Side-chain swaps in a minibinder against human Neuferricin

Target, human Neuferricin: ARLMGWWGPRAGFRLFIPEELSRYRGGPGDPGLYLALLGRVYDVSSGRRHYEPGSHYSGFAGRDASRAFVTGDCSEAGLVDDVSDLSAAEMLTLHNWLSFYEKNYVCVGRVTGRFYGEDGLPTPALTQVEAAITRGLEANKLQLQEKQTFPPCNAEWSSARGSRLWCSQKSGGVSRDWIGVPRKLYKPGAKEPRCVCVRTTGPPSGQMPDNPPHRNRGDLDHPNLAEYTGCPPLAITCSFPL

Starting binder: MDKEEFDKIVAELEKKLEELRKIADEVRVSIGDFILYANDDIIELKYKGMILSRIDKNGMFYIL

This is the structural model for those sequences.
């Protein structure tokens, strides 16, 4: 005979089928107020004002609407669990939501379907999502390292004065003890260059402190950098009038 | 200001924001007293210093 009690009656951890989960919408007579994210079921009763009937996020209750956490499409067509076409950045957004629910709500089980089988074990779809999240985290780590070396410029436009690109000790959201000058940064595979702030003194980035003498030009001679046309090479601000 | 004029200003601001976001991560665009601002964490529309709309990096929408 098949055993139905993989989780045991006292585990406090359940395996839902989608029909069973759909009863947990927080309405009158409902057994509770749950939602699922990547197949993990969370008791969201402590956030009732957000998920109860008539509230902003009531469409998420009683289902796995993983896709809508990223897309914001809360129509019936968008309140689904198919995340197979999401980008690496979108997978990181999904990971952030999962971390939020793990921190703020109690996980009470798993729901069968896209992410978990009838045995309660991960499906290939869940394995693929986890792999995509891992790749996104590694790419994000590399991007953060690059951002510290080449902090983004700040940019502004106004109808009165046109465009301006500039660097400061805080520009691009990267606090540092140098300002730098705007440069185009060309990266392999990128369609367009980005504006970055480039350090103009000291050794090239990544050079050991006890390395041979350097030309005291910071990163200005990096091969993937180009100057902005019409901008003085050492100016911390480039202006492009209307 | 009527709704049609407001919608046109916001659309132009969004277009300029999109153009500058291709090259920079922290961007401010303005027409008159309207300022549309974006960084890695938020997108925010202000009029005369008052926040009309804000969306954070998790996609949560605020009307303040």
């Amino acid at each position: 005979a098949r055993l139905m009690g993989w989780w045991g009656p006292r585990a406090g951890f359940r395996l839902f089928i989608p029909e069973e989960l759909s009863r947990y919408r927080g309405g009158p007579g409902d057994p509770g107020l749950y939602l699922a994210l990547l197949g993990r079921v969370y008791d969201v009763s402590s956030g009732r004002r957000h998920y109860e009937p008539g509230s902003h996020y009531s469409g998420f209750a009683g289902r796995d609407a993983s896709r809508a956490f990223v897309t914001g499409d809360c129509s019936e067509a968008g309140l689904v669990d198919d995340v197979s076409d999401l980008s690496a950045a979108e997978m990181l957004t999904l990971h952030n939501w999962l971390s939020f629910y793990e921190k703020n709500y109690v996980c009470v089980g798993r729901v069968t379907g896209r992410f978990y089988g009838e045995d309660g074990l991960p499906t290939p779809a869940l394995t693929q999502v986890e792999a995509a999240i891992t790749r996104g985290l590694e790419a994000n780590k590399l991007q953060l390292q690059e951002k510290q070396t080449f902090p983004p410029c700040n940019a502004e436009w106004s109808s009165a004065r046109g465009s301006r690109l500039w660097c400061s000790q805080k520009s691009g959201g990267v606090s540092r003890d140098w300002i730098g000058v705007p440069r185009k940064l060309y990266k392999p595979g990128a369609k367009e260059p980005r504006c970055v702030c480039v350090r103009t003194t000291g050794p090239p980035s990544g050079q050991m402190p006890d390395n041979p003498p350097h030309r005291n030009r910071g990163d200005l001679d990096h091969p993937n950098l180009a100057e902005y046309t019409g901008c003085p090479p050492l100016a911390i601000t480039c202006s492009f009038p209307l | 200001m009527d709704k049609e004029e407001f919608d046109k200003i916001v659309a132009e601001l969004e277009k300029k924001l999109e153009e500058l976001r291709k090259i920079a991560d922290e961007v401010r665009v303005s027409i008159g007293d309207f300022i549309l601002y974006a960084n890695d964490d938020i997108i925010e529309l202000k009029y005369k210093g008052m926040i009309l709309s804000r969306i954070d990096k998790n996609g949560m929408f605020y009307i303040l």

All structures and binding outcomes here were computed, and none was measured in an experiment.

1. On a first look, E14R with E26D seemed neutral for predicted binding, and the parent sequence was kept. Binder position 14, in the first helix, had no lasting contact with the target as either residue. In the first strand, Asp26 lay against target Asn154 and made a backbone hydrogen bond to Ala155, as Glu26 had. The salt bridge from binder Arg28 to target Glu156 disappeared at no evident net cost.

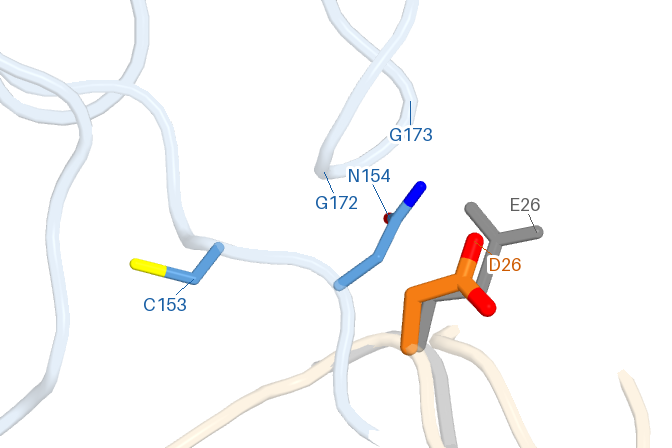
The E26D swap, with the old side chain in gray, the new one in orange and target Cys153, Asn154, Gly172 and Gly173 in blue. Throughout, dashed lines are the polar contacts of just the one model drawn; the text follows the consensus of the predictions, so the two can differ.

2. Judged against the parent sequence, D25F, V27L and R28K conferred greatly diminished predicted binding. In the parent, the binder's loop residue Asp25 had touched target Pro152 and paired with Arg194. Along the binder strand, Val27 had grazed target Ala155, and Arg28 had formed a salt bridge with target Glu156. The variant could not be placed reliably on the target, so no single swap could be blamed.

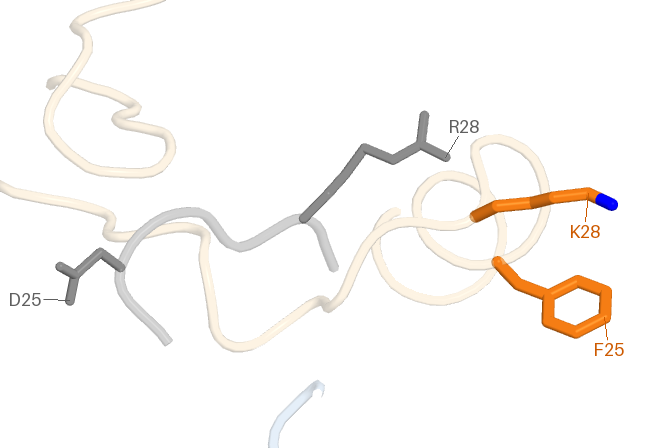
The D25F and R28K swaps, with the old binder laid onto the new pose.

3. With E26L, the binder was predicted to be on par with the parent sequence, which was retained. Leu26 kept the contact with target Asn154 and the backbone bond to Ala155, and also reached Gly172. Because main-chain hydrogen bonds need no particular side chain, the acid here was probably dispensable.

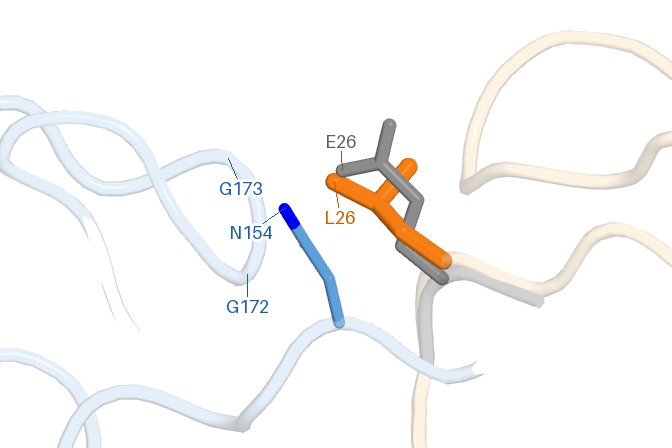
The E26L swap beside target Asn154, Gly172 and Gly173.

4. The swap I23Y appeared to hurt predicted binding severely. At the end of the binder's first helix, Tyr23 preserved the isoleucine's contact with target Leu165 and its backbone bond to Cys195. Nearby, however, binder Leu20 left target Trp157, and binder Lys22 lost its hydrogen bond to target Arg194. Binder Met60 also parted from target Trp97. The larger ring may have shifted the seating of the helix.

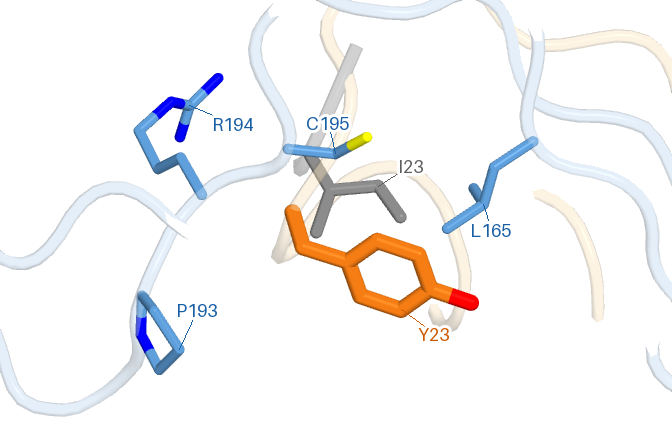
The I23Y swap beside target Leu165, Pro193, Arg194 and Cys195.

5. Relative to the parent sequence, S30I with I43R gave slightly improved predicted binding, and both were carried forward. Ile30 kept the serine's backbone bonds to target Trp157 and Ser159 while adding side-chain contact with Glu156 and Ser158. Binder position 43, in the third strand, made no steady contact before or after. A β-branched residue suits a strand and covers more surface than serine, which made Ile30 the plausible contributor, although it was not tested alone.

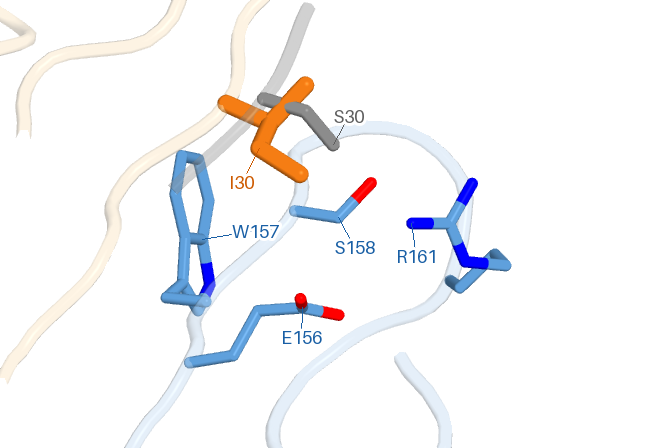
The S30I swap beside target Glu156, Trp157, Ser158 and Arg161.

6. The variant carrying I30S, S53A and M60K was modelled as a poorer binder than the parent sequence. Ser30 held the backbone bonds but gave up the packing against target Glu156 and Ser158. In a binder loop, Met60 had rested on target Tyr57 and Trp97, whereas the charged Lys60 engaged neither ring. Binder position 53, in the fourth strand, stayed out of contact. Either loss of packing could have explained the decline.

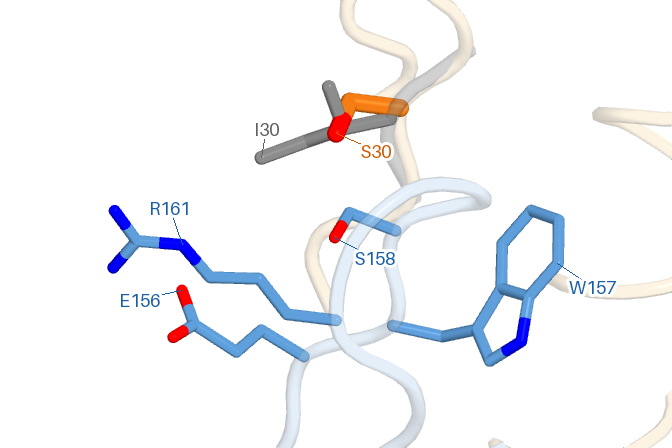
The I30S swap beside target Glu156, Trp157, Ser158 and Arg161.

7. Together, D25G, E26D and R28W seemed to help predicted binding, and this variant became the parent sequence. Gly25 surrendered the aspartate's salt bridges to target Lys147 and Arg194 but gained a backbone bond to Cys153. Binder Asp26 hydrogen-bonded to the main chain of target Gly172. Binder Trp28 lay across target Asn154, Glu156 and Trp166, replacing an arginine that had paired with Glu156 but sat near the like charge of target Arg164. Glycine's flexibility may have let the backbone pairing extend further along the target.

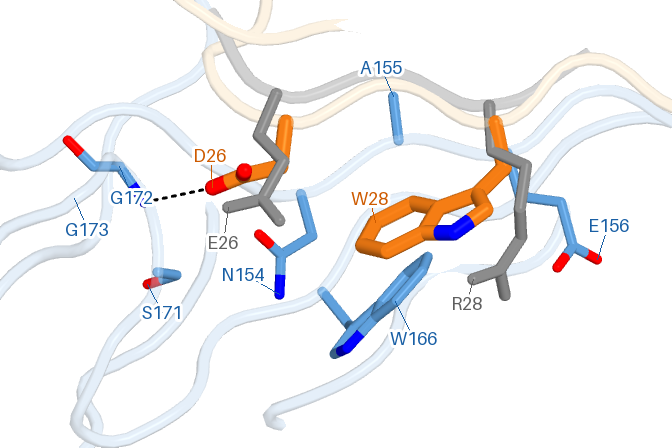
The R28W and E26D swaps beside target Asn154, Glu156, Trp166 and Gly172.

8. Compared with the parent sequence, A24W with G25M conferred far weaker computed binding. In the loop after the binder's helix, Trp24 kept the alanine's contact with target Ala155 and added Leu165. Binder Met25 touched target Pro152 but lacked the glycine's bond to Cys153. Also lost were the links from binder Ile23, Ile31 and Asp40 to target Cys195, Trp157 and Lys147, respectively. Bulk in this turn probably disturbed the backbone fit, though the two swaps were not separated.

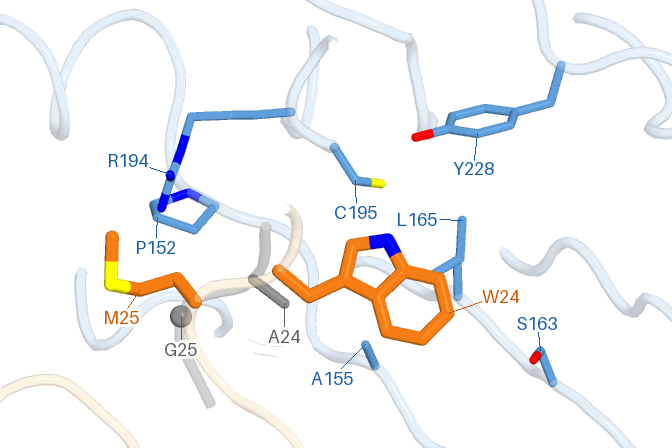
The A24W and G25M swaps beside target Pro152, Ala155, Leu165 and Cys195.

9. With K8R, the binder was expected to match the parent sequence, and the swap was not kept. Neither basic residue at this helix position engaged the target. New hydrogen bonds from binder Met60 and Phe61 to target Tyr57 brought no apparent benefit.

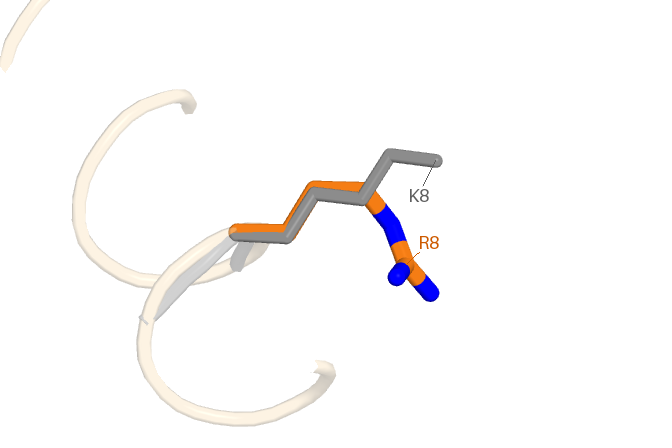
The K8R swap, with the old binder laid onto the new pose.

10. The pair W28R and F34L looked neutral for modelled binding, leaving the parent sequence in place. Arg28 lost the tryptophan's contacts with target Asn154 and Trp166, regained the salt bridge to Glu156, and kept the backbone bonds to Ala155 and Trp157. Binder position 34, in the second strand, lay outside the interface in both forms. Charge pairing may have offset the lost aromatic packing.

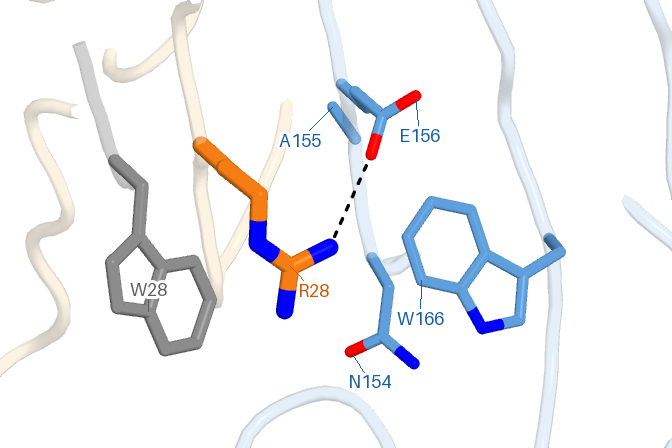
The W28R swap beside target Asn154, Ala155, Glu156 and Trp166.

11. Judged against the parent sequence, W28R alone conferred no appreciable change in predicted binding, so Trp28 stayed. The arginine again traded ring packing for a salt bridge with target Glu156. Since E26D had also looked neutral in the first variant, D25G was the likeliest source of the seventh variant's gain, although that remained an inference.

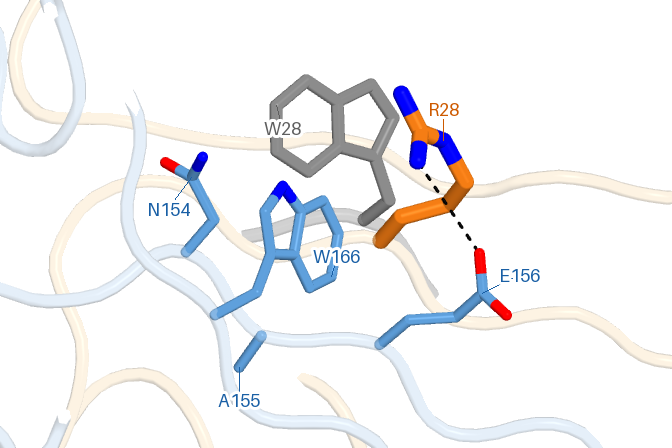
The lone W28R swap beside target Asn154, Ala155, Glu156 and Trp166.

12. The variant with I23F and N58W was predicted to be a much poorer binder than the parent sequence. Binder Ile23 had been bonded to the backbone of target Cys195, while the binder's loop residue Asn58 had no stable partner. No trustworthy arrangement of the new complex emerged. The result echoed I23Y and suggested that an aromatic ring fitted poorly at position 23, but Trp58 may have contributed.

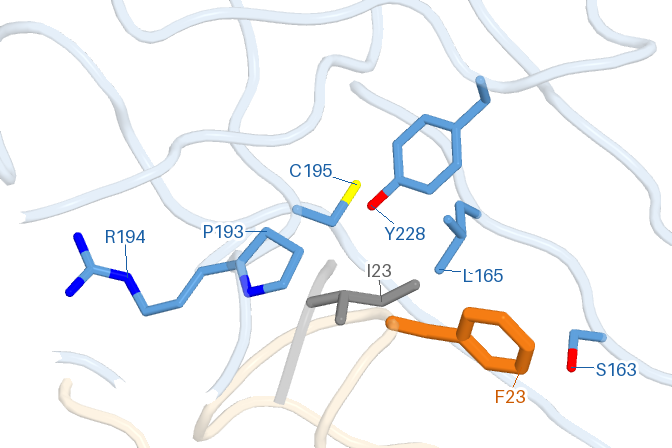
The I23F swap beside target Leu165, Arg194, Cys195 and Tyr228.

13. The swaps D26Y and I30N seemed to leave predicted binding unchanged and were not adopted. Tyr26 lay against target Gly172 and Gly173 in place of the aspartate's hydrogen bond to Gly172. Binder Asn30 lost the isoleucine's contact with target Glu156 but both touched and hydrogen-bonded to Ser158. Each position kept its backbone pairing, which may have explained the tolerance.

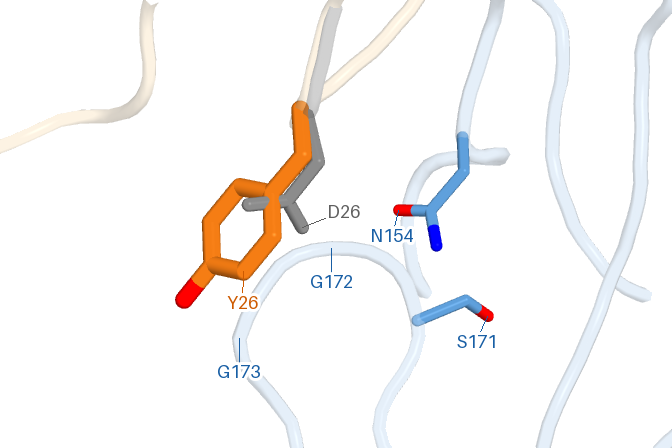
The D26Y swap beside target Asn154, Ser171, Gly172 and Gly173.

14. Set against the parent sequence, K57V conferred slightly improved computed binding and was carried forward. Neither lysine nor valine at this binder loop position made a persistent contact with the target, so the contacts did not explain the gain.

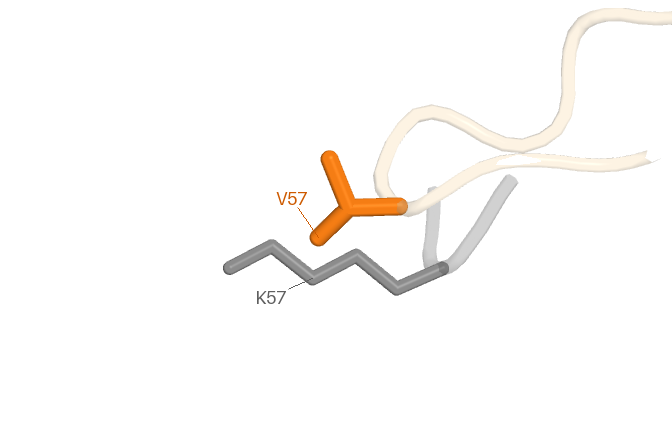
The K57V swap, with the old binder laid onto the new pose.

15. With I23E and G59L, the binder was predicted to be level with the parent sequence, which was kept. Glu23 preserved the backbone bond to target Cys195, settled against Arg194 and Cys195, and hydrogen-bonded to Tyr228. Binder Leu59 only brushed target Trp97, where the loop glycine had made no steady contact. Position 23 thus appeared able to accommodate a flexible polar chain.

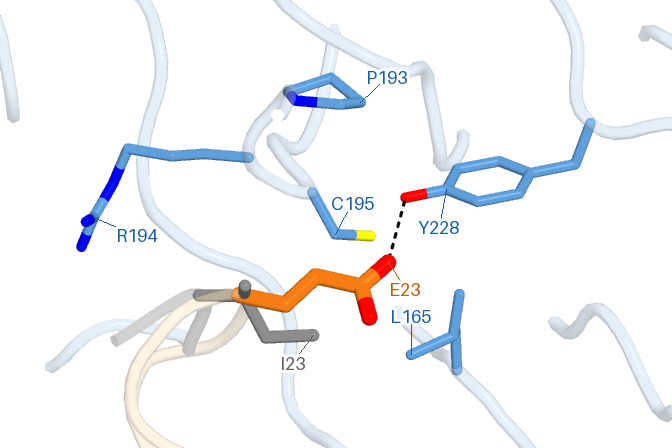
The I23E swap beside target Leu165, Arg194, Cys195 and Tyr228.

The best design overall was the fourteenth variant, which carried D25G, E26D, R28W, S30I, I43R and K57V and was predicted to bind far better than the starting binder.

Final binder: MDKEEFDKIVAELEKKLEELRKIAGDVWVIIGDFILYANDDIRELKYKGMILSRIDVNGMFYIL

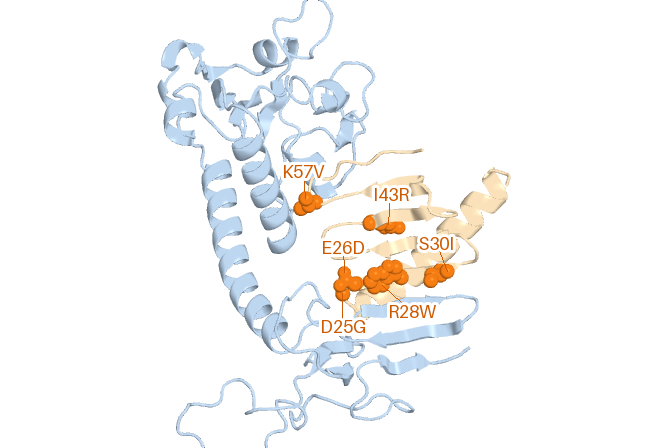
The whole final complex, with the target in pale blue, the binder in pale orange and the side chains that differ from the start as orange spheres.

For this target, the predictions favored a binder that paired its backbone with the stretch from Cys153 to Ser159, using binder positions 25, 26, 28 and 30, with a further anchor from position 23 to target Cys195. Binder Lys16, Leu20, Val29 and Ile31 supplied aliphatic surface around target Trp157. Elsewhere, binder Asp40 paired with target Lys147, while binder Asn58 and Met60 met target Trp97 and Tyr57, respectively.

Within the binder, the favored side chains were small at 24 and 25, especially glycine at 25, and non-aromatic at 23. Position 26 accepted acidic, aliphatic or aromatic residues, 28 took tryptophan or arginine, and 30 suited a residue able to lie against target Ser158, such as isoleucine or asparagine. The predictions argued against rings at 23 and bulk in the turn at 24 and 25, and, less certainly, against serine at 30 combined with lysine at 60.